Mutating a nanobody against a Mycobacterium marinum AMP-binding enzyme

Our target is an AMP-binding enzyme from Mycobacterium marinum: QYLGRADEQVKIRGYRIECGEVTAALTALDGVEQAIVIARDDTPGQPRLVAYYTTTSGTRLDTTDIRTSLSQVLPPYMVPAAFIEIDQLPL

Our starting nanobody, numbered sequentially along the chain: QVQLQESGGGLVQAGGSLRLSCAASGSISSINLWTWYRQAPGKQREWVATMYSDGDIDYASSVEGRFTLSRDNAKNTVYLQMNSLKPEDTAVYYCNLADEEDYYWGQGTQVTVSS

Structure prediction before any mutation:
Amino acid sequence: QYLGRADEQVKIRGYRIECGEVTAALTALDGVEQAIVIARDDTPGQPRLVAYYTTTSGTRLDTTDIRTSLSQVLPPYMVPAAFIEIDQLPL
Amino acid sequence: QVQLQESGGGLVQAGGSLRLSCAASGSISSINLWTWYRQAPGKQREWVATMYSDGDIDYASSVEGRFTLSRDNAKNTVYLQMNSLKPEDTAVYYCNLADEEDYYWGQGTQVTVSS
């Protein structure tokens, strides 16, 4: 199952974002095992970042806590709009 | 190729002020944004403030009301005016420029606020 390119550059508000930079910040959080951040264009003309992540065994993370932690290390425009926990990243 | 140079750091007493500068050499794209980050020893890097091409500015809650970001387009330079400094503002401050081509990082400038 293909979710998109982790290394994709996208524009939000006209500013270039390296999705890999957001992914790196997310994987640096305690309890996050793996992550991929991609741009989704579910509403035409309004791309948004979506984070998919797995947690270390026995860990559950509140999406609000993830967003709060990322907001300390990333400017607001780089913080994903959605966080979706999955069992494993697809290839 | 763009290079960034921060300056203006130093030692200051709590309650004091400093003005940091970040100057870009080379050509930058008209669509760009400038960000300040800071990192204290042993801590994760923290976002401080971002200025967008349209003039909007976002500040971290920890500095809002005390820090002011501004720029001089003729000099390709941004300034971070830091007022009412606290010991917890002690860190190396880094400037980042993101334009349509790439990210660029400065070397950092040390700010130390004594109690």

Every structure here is computed, and every effect is a prediction drawn from those structures rather than a measurement.

1. Given A98K/Y103K, both in CDR3, the nanobody is expected to surpass the starting design in binding the target. Its A98 has no lasting contact, whereas K98 forms a salt bridge with target E21 and a hydrogen bond to target Y77. Binder Y103 rests against target E18 and hydrogen-bonds to its backbone; K103 instead makes salt bridges with target E18 and E21. Positive charge plausibly suits this acidic patch, though we cannot credit either lysine alone. This becomes our working design.

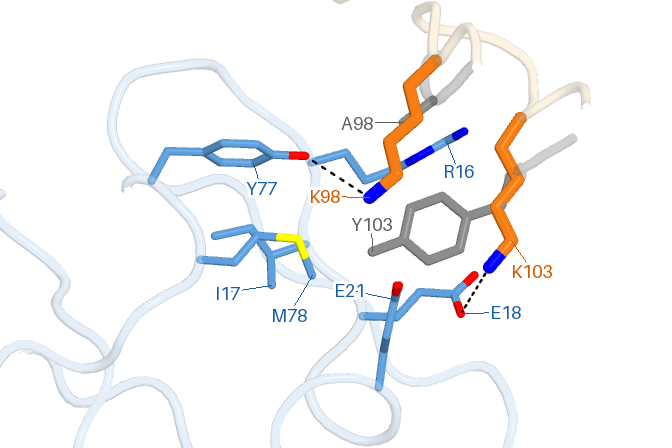
A98K/Y103K near target E18, E21 and Y77, with old side chains in gray, new ones in orange and target residues in blue. Each close-up shows one of several predicted models, with close polar atoms joined by dashes; the description keeps to bonds found in a majority of the models.

2. Introducing S53D/D58T into CDR2 is predicted to lower binding sharply. In the working design, S53 only grazes target Y15, and D58 lies against target P76. The candidate cannot be placed on the target with confidence, so there are no new contacts to explain the loss. We keep neither mutation.

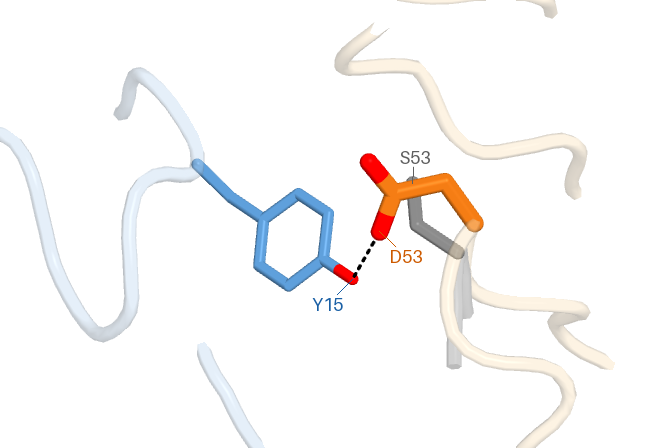
The S53D mutation beside target Y15.

3. For L33P/S53D, the predicted binding outlook is likely neutral. In CDR1, proline touches target Y15 and Y77, as leucine does. Binder D53 settles against target Y15 and gains a backbone hydrogen bond with it, while binder K98 loses its hydrogen bond to target Y77. Gain and loss may cancel, and we see that S53D can be tolerated in some company. The working design stays.

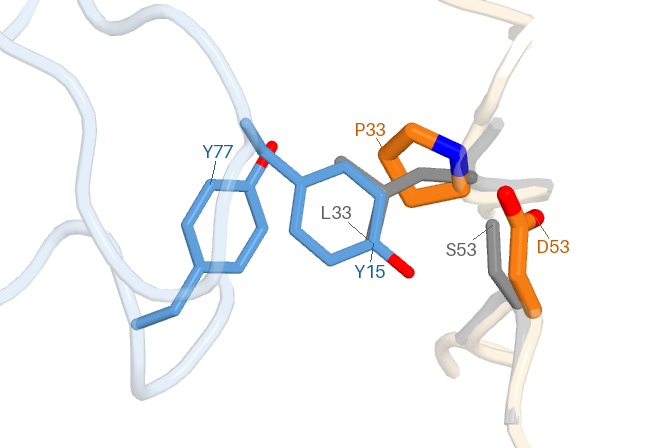
L33P/S53D with target Y15 and Y77.

4. The computed outcome of Y52W, in CDR2, is a large loss in engagement of the target. The binder's tyrosine nestles against target Y15 and Y77, but with tryptophan no reliable complex emerges. Since this mutation comes alone, we know position 52 is sensitive, perhaps because the larger ring does not fit there. We keep the tyrosine.

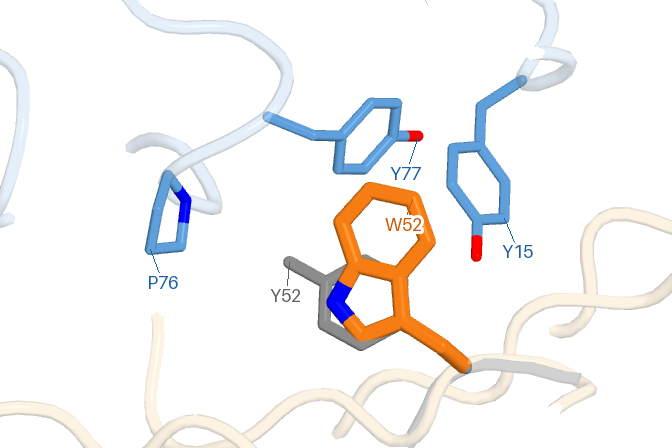
Y52W laid onto the earlier design's pose, with target Y15, P76 and Y77.

5. Given T50I/D102S, the candidate is expected to fall far short of the working design in binding. Beforehand, T50 in CDR2 just brushes target P75, and D102 in CDR3 has no regular partner. Afterwards, the nanobody's placement is uncertain. Such sparse contacts do not explain so large a drop, and we discard the pair.

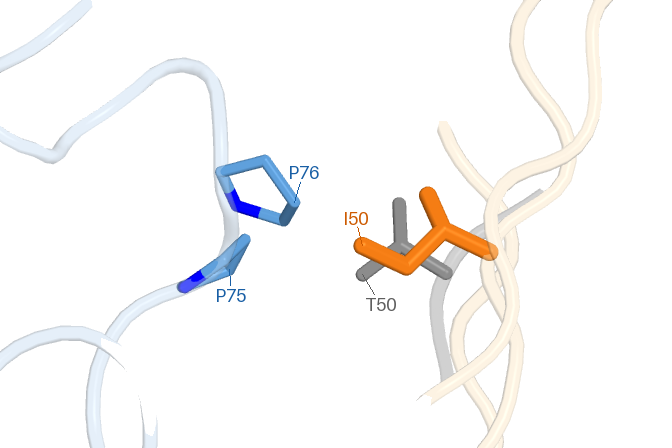
T50I next to target P75 and P76.

6. Introducing D58T/K98G is predicted to leave binding about intact. Binder T58 lies against target P76 as the aspartate does. Glycine gives up the lysine's salt bridge with target E21 and hydrogen bond to target Y77, while binder S53 gains a hydrogen bond to target Y15. The lysine's attractive-looking contacts therefore seem dispensable in this combination. We stay with the working design.

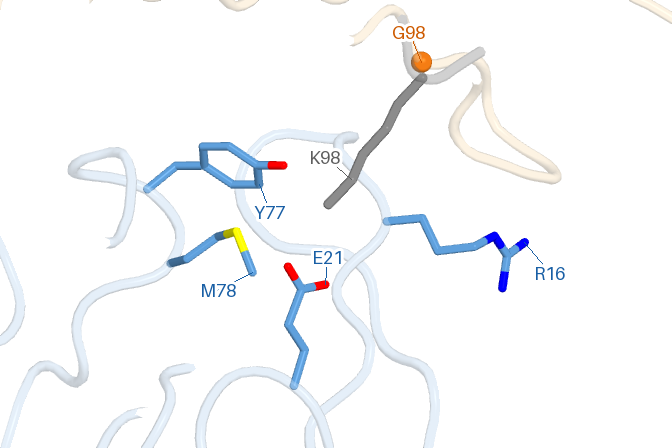
K98G among target R16, E21, Y77 and M78.

7. With D102Q, the modelled outlook for binding is probably neutral. Neither side chain holds a contact with the target, and a salt bridge appearing elsewhere, between binder D56 and target R13, brings no clear benefit. This tolerance points suspicion at T50I in candidate 5, although serine need not behave like glutamine. We retain D102.

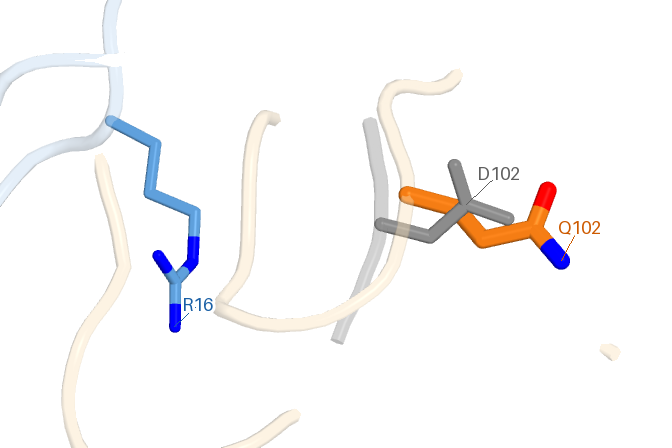
D102Q shown with target R16.

8. The predicted result of Y52F is a loss in binding. Phenylalanine still meets target Y15 and Y77, and binder S53 even gains a hydrogen bond to target Y15. All we have removed is a hydroxyl group, so we can infer that it matters, though these contacts do not show why. Again the tyrosine stays.

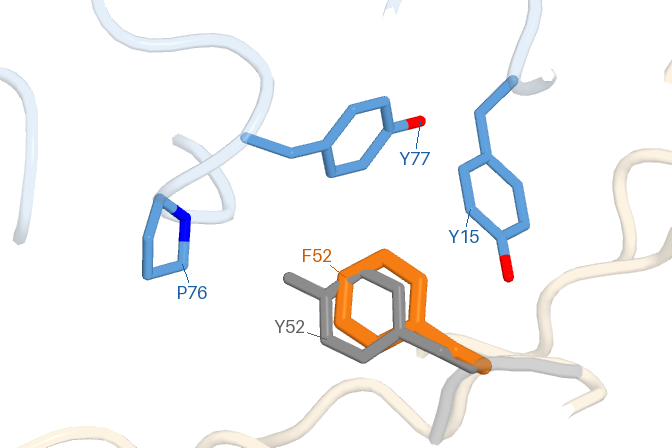
Y52F alongside target Y15, P76 and Y77.

9. Given L33M/Y52F, we expect much weaker binding than from the working design. Both original residues lean on target Y15 and Y77, and the candidate has no trustworthy bound arrangement. The drop exceeds that of Y52F alone, which suggests that methionine adds harm in this background, possibly through its longer, more flexible chain. Neither mutation goes forward.

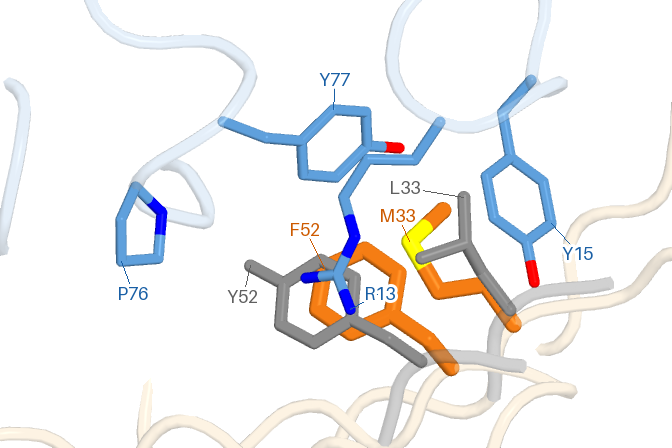
L33M/Y52F with target R13, Y15, P76 and Y77.

10. Introducing T35G/D58W is computed to lower binding greatly. T35, in CDR1, lightly touches target P75, and binder D58 sits against target P76; where their replacements would sit is unresolved. Glycine might loosen the nanobody's fold, or tryptophan might crowd the target's proline, but we cannot separate the two. We set both aside.

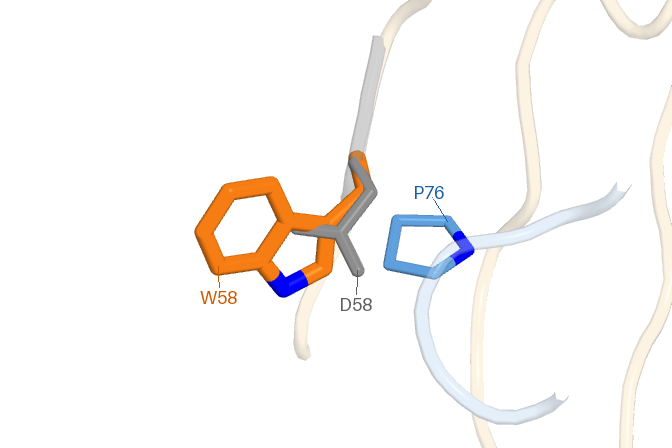
D58W superimposed on the earlier design's pose, beside target P76.

11. For Y52R/K98R, the predicted binding outlook is likely negative. Binder R98 keeps the lysine's links to target E21 and Y77, adds a hydrogen bond to the backbone of target R16, and reaches target M78. Binder R52 still touches target Y15, but leaves target Y77 and brings positive charge close to target R13. That repulsion and the missing ring may outweigh the added contacts. The working design is unchanged.

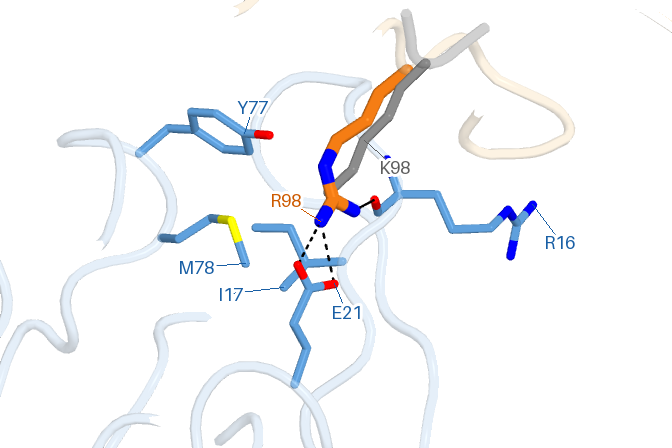
K98R amid target R16, E21, Y77 and M78.

12. The modelled outcome of D58E/K103D is improved engagement of the target. Binder E58 preserves the contact with target P76. At binder position 103, reversing the charge trades salt bridges with target E18 and E21 for one with target R16. It also puts an acid near target E21, and binder K98 loses its hydrogen bond to target Y77. These mixed contacts do not readily explain the gain, and either mutation could be responsible. Both enter the working design.

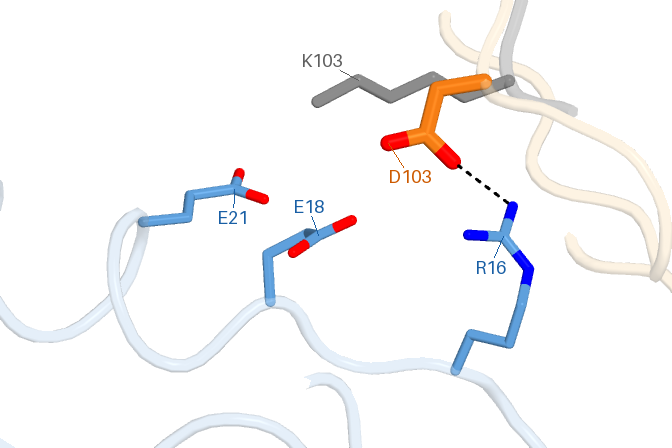
K103D with target R16, E18 and E21.

13. Given S53D/E58N, the candidate is expected to fall short of this new working design in binding. Binder S53 now hydrogen-bonds with target Y15 through both backbone and side chain; aspartate presses against that tyrosine and still hydrogen-bonds to it, but loses the backbone bond. Binder N58 stays on target P76 without the glutamate's charge. Either difference might account for the decline, and we take neither mutation.

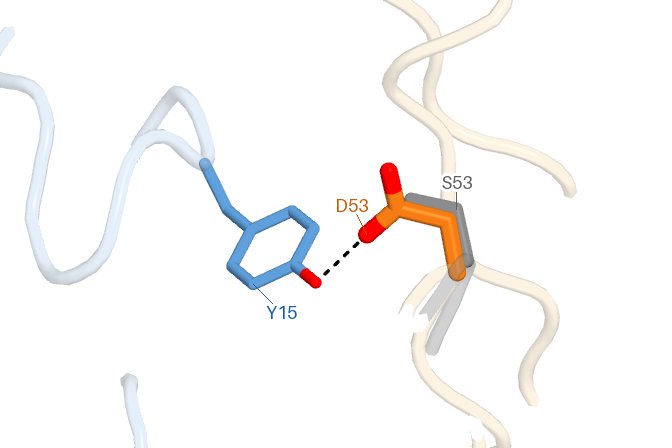
A close view of S53D and target Y15.

14. Introducing Y52R/D56P into CDR2 is predicted to weaken binding. Binder Y52 now lies against target R13, Y15 and Y77; arginine keeps only the Y15 packing and again sets its charge near R13. Proline removes the salt bridge from binder D56 to that same arginine. New contacts elsewhere, from binder R45, D54 and K98 to target E21, Y15 and Y77 respectively, apparently fail to compensate. We drop the pair.

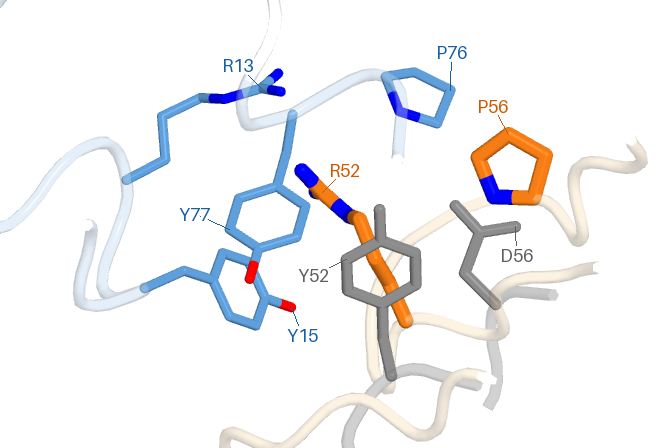
Y52R/D56P near target R13, Y15, P76 and Y77.

15. With L33T/D56N, the computed binding outlook is roughly neutral. Threonine maintains the leucine's contacts with target Y15 and Y77, while asparagine forfeits the salt bridge with target R13. Binder I31 slips off target Y15, and binder S53 loses its backbone bond there, but binder N32 now touches that tyrosine and hydrogen-bonds to the backbone of target R16. These exchanges may balance out. We leave the working design as it is.

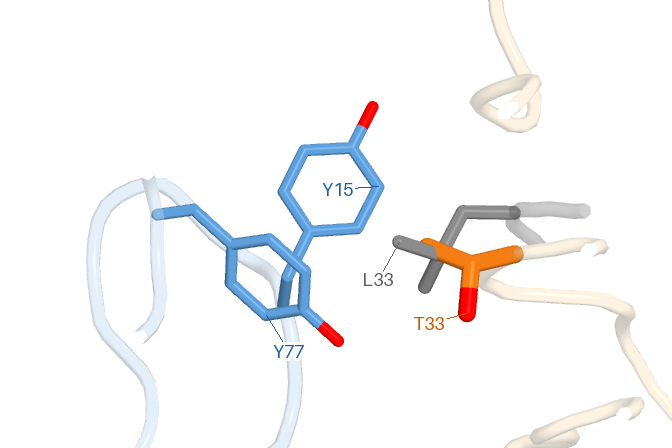
L33T beside target Y15 and Y77.

16. The predicted effect of D56R/K98M on binding is essentially no change. At binder position 56, a salt bridge with target R13 gives way to neighbouring like charges. Methionine exchanges the lysine's salt bridge with target E21 for packing against target Y15 and R16, and binder E100 gains a backbone hydrogen bond with that arginine. Either the new contacts offset the losses, or those bridges contribute little. We adopt neither mutation.

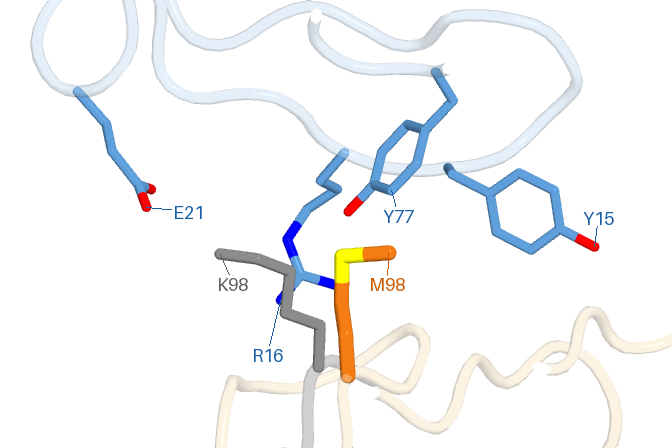
K98M with target Y15, R16, E21 and Y77.

17. Given L33V, the candidate is expected to surpass the working design in binding the target. Valine touches target Y15 and Y77 just as leucine does, so the differences lie around it. Binder T50 now rests on target P75, binder K98 reaches target M78, and the backbone hydrogen bond with target Y15 passes from binder S53 to D54. A compact, branched hydrocarbon may let the surfaces settle together better. Small size may not suffice, since proline and threonine bring no gain in their pairings. We keep the valine.

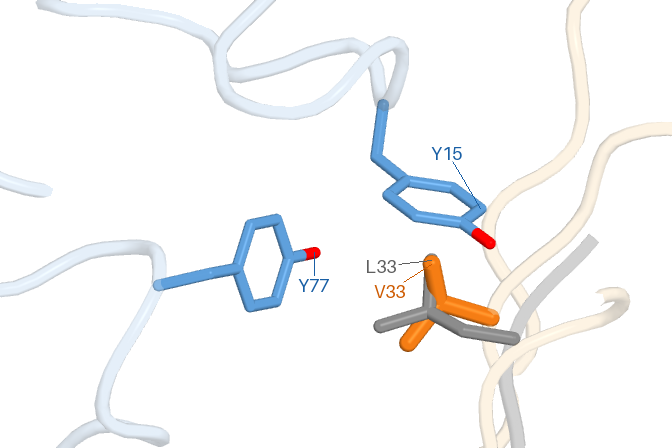
L33V facing target Y15 and Y77.

The best design overall is candidate 17, which carries L33V/D58E/A98K/Y103D relative to the start. It is predicted to bind far better than the starting nanobody, and its interface is modelled with confidence.

Here is its sequence: QVQLQESGGGLVQAGGSLRLSCAASGSISSINVWTWYRQAPGKQREWVATMYSDGDIEYASSVEGRFTLSRDNAKNTVYLQMNSLKPEDTAVYYCNLKDEEDDYWGQGTQVTVSS

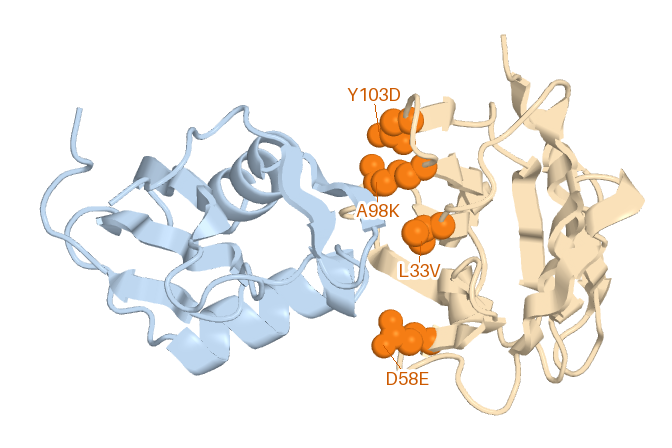
The whole final complex, with the target in pale blue, the binder in pale orange and the side chains that differ from the start as orange spheres.

So what does this target want from a binder? The predictions favor a close fit around target Y15 and Y77, supplied by a compact hydrophobic valine at binder position 33 and a tyrosine at 52. In the final complex that tyrosine also hydrogen-bonds to target R13, which may hint at the value of its hydroxyl. Binder I31 and D54 add contacts with target Y15, while the framework's Y37, Q44 and W47 cover the target's stretch from Q72 to P76, though no candidate tests these residues.

Around this core, the favored design pairs binder D56 and E58 with target R13, binder K98 with target E21, and binder E100 with target K11. We should read those salt bridges cautiously, because positions 56 and 98 can lose theirs without a net predicted cost in some combinations. Glutamate at 58 and aspartate at 103 are favored as a pair, even though the latter ends up near target E21 with no salt bridge.

Above all, the predictions argue against replacing binder Y52, whether with a larger ring, a ring lacking the hydroxyl, or a positive charge beside target R13. They also disfavor methionine at binder position 33, at least alongside Y52F. The pairs T50I/D102S, T35G/D58W, S53D/D58T and S53D/E58N are best avoided too: each alters a residue near target P75 or P76, though the blame cannot be pinned on a single mutation.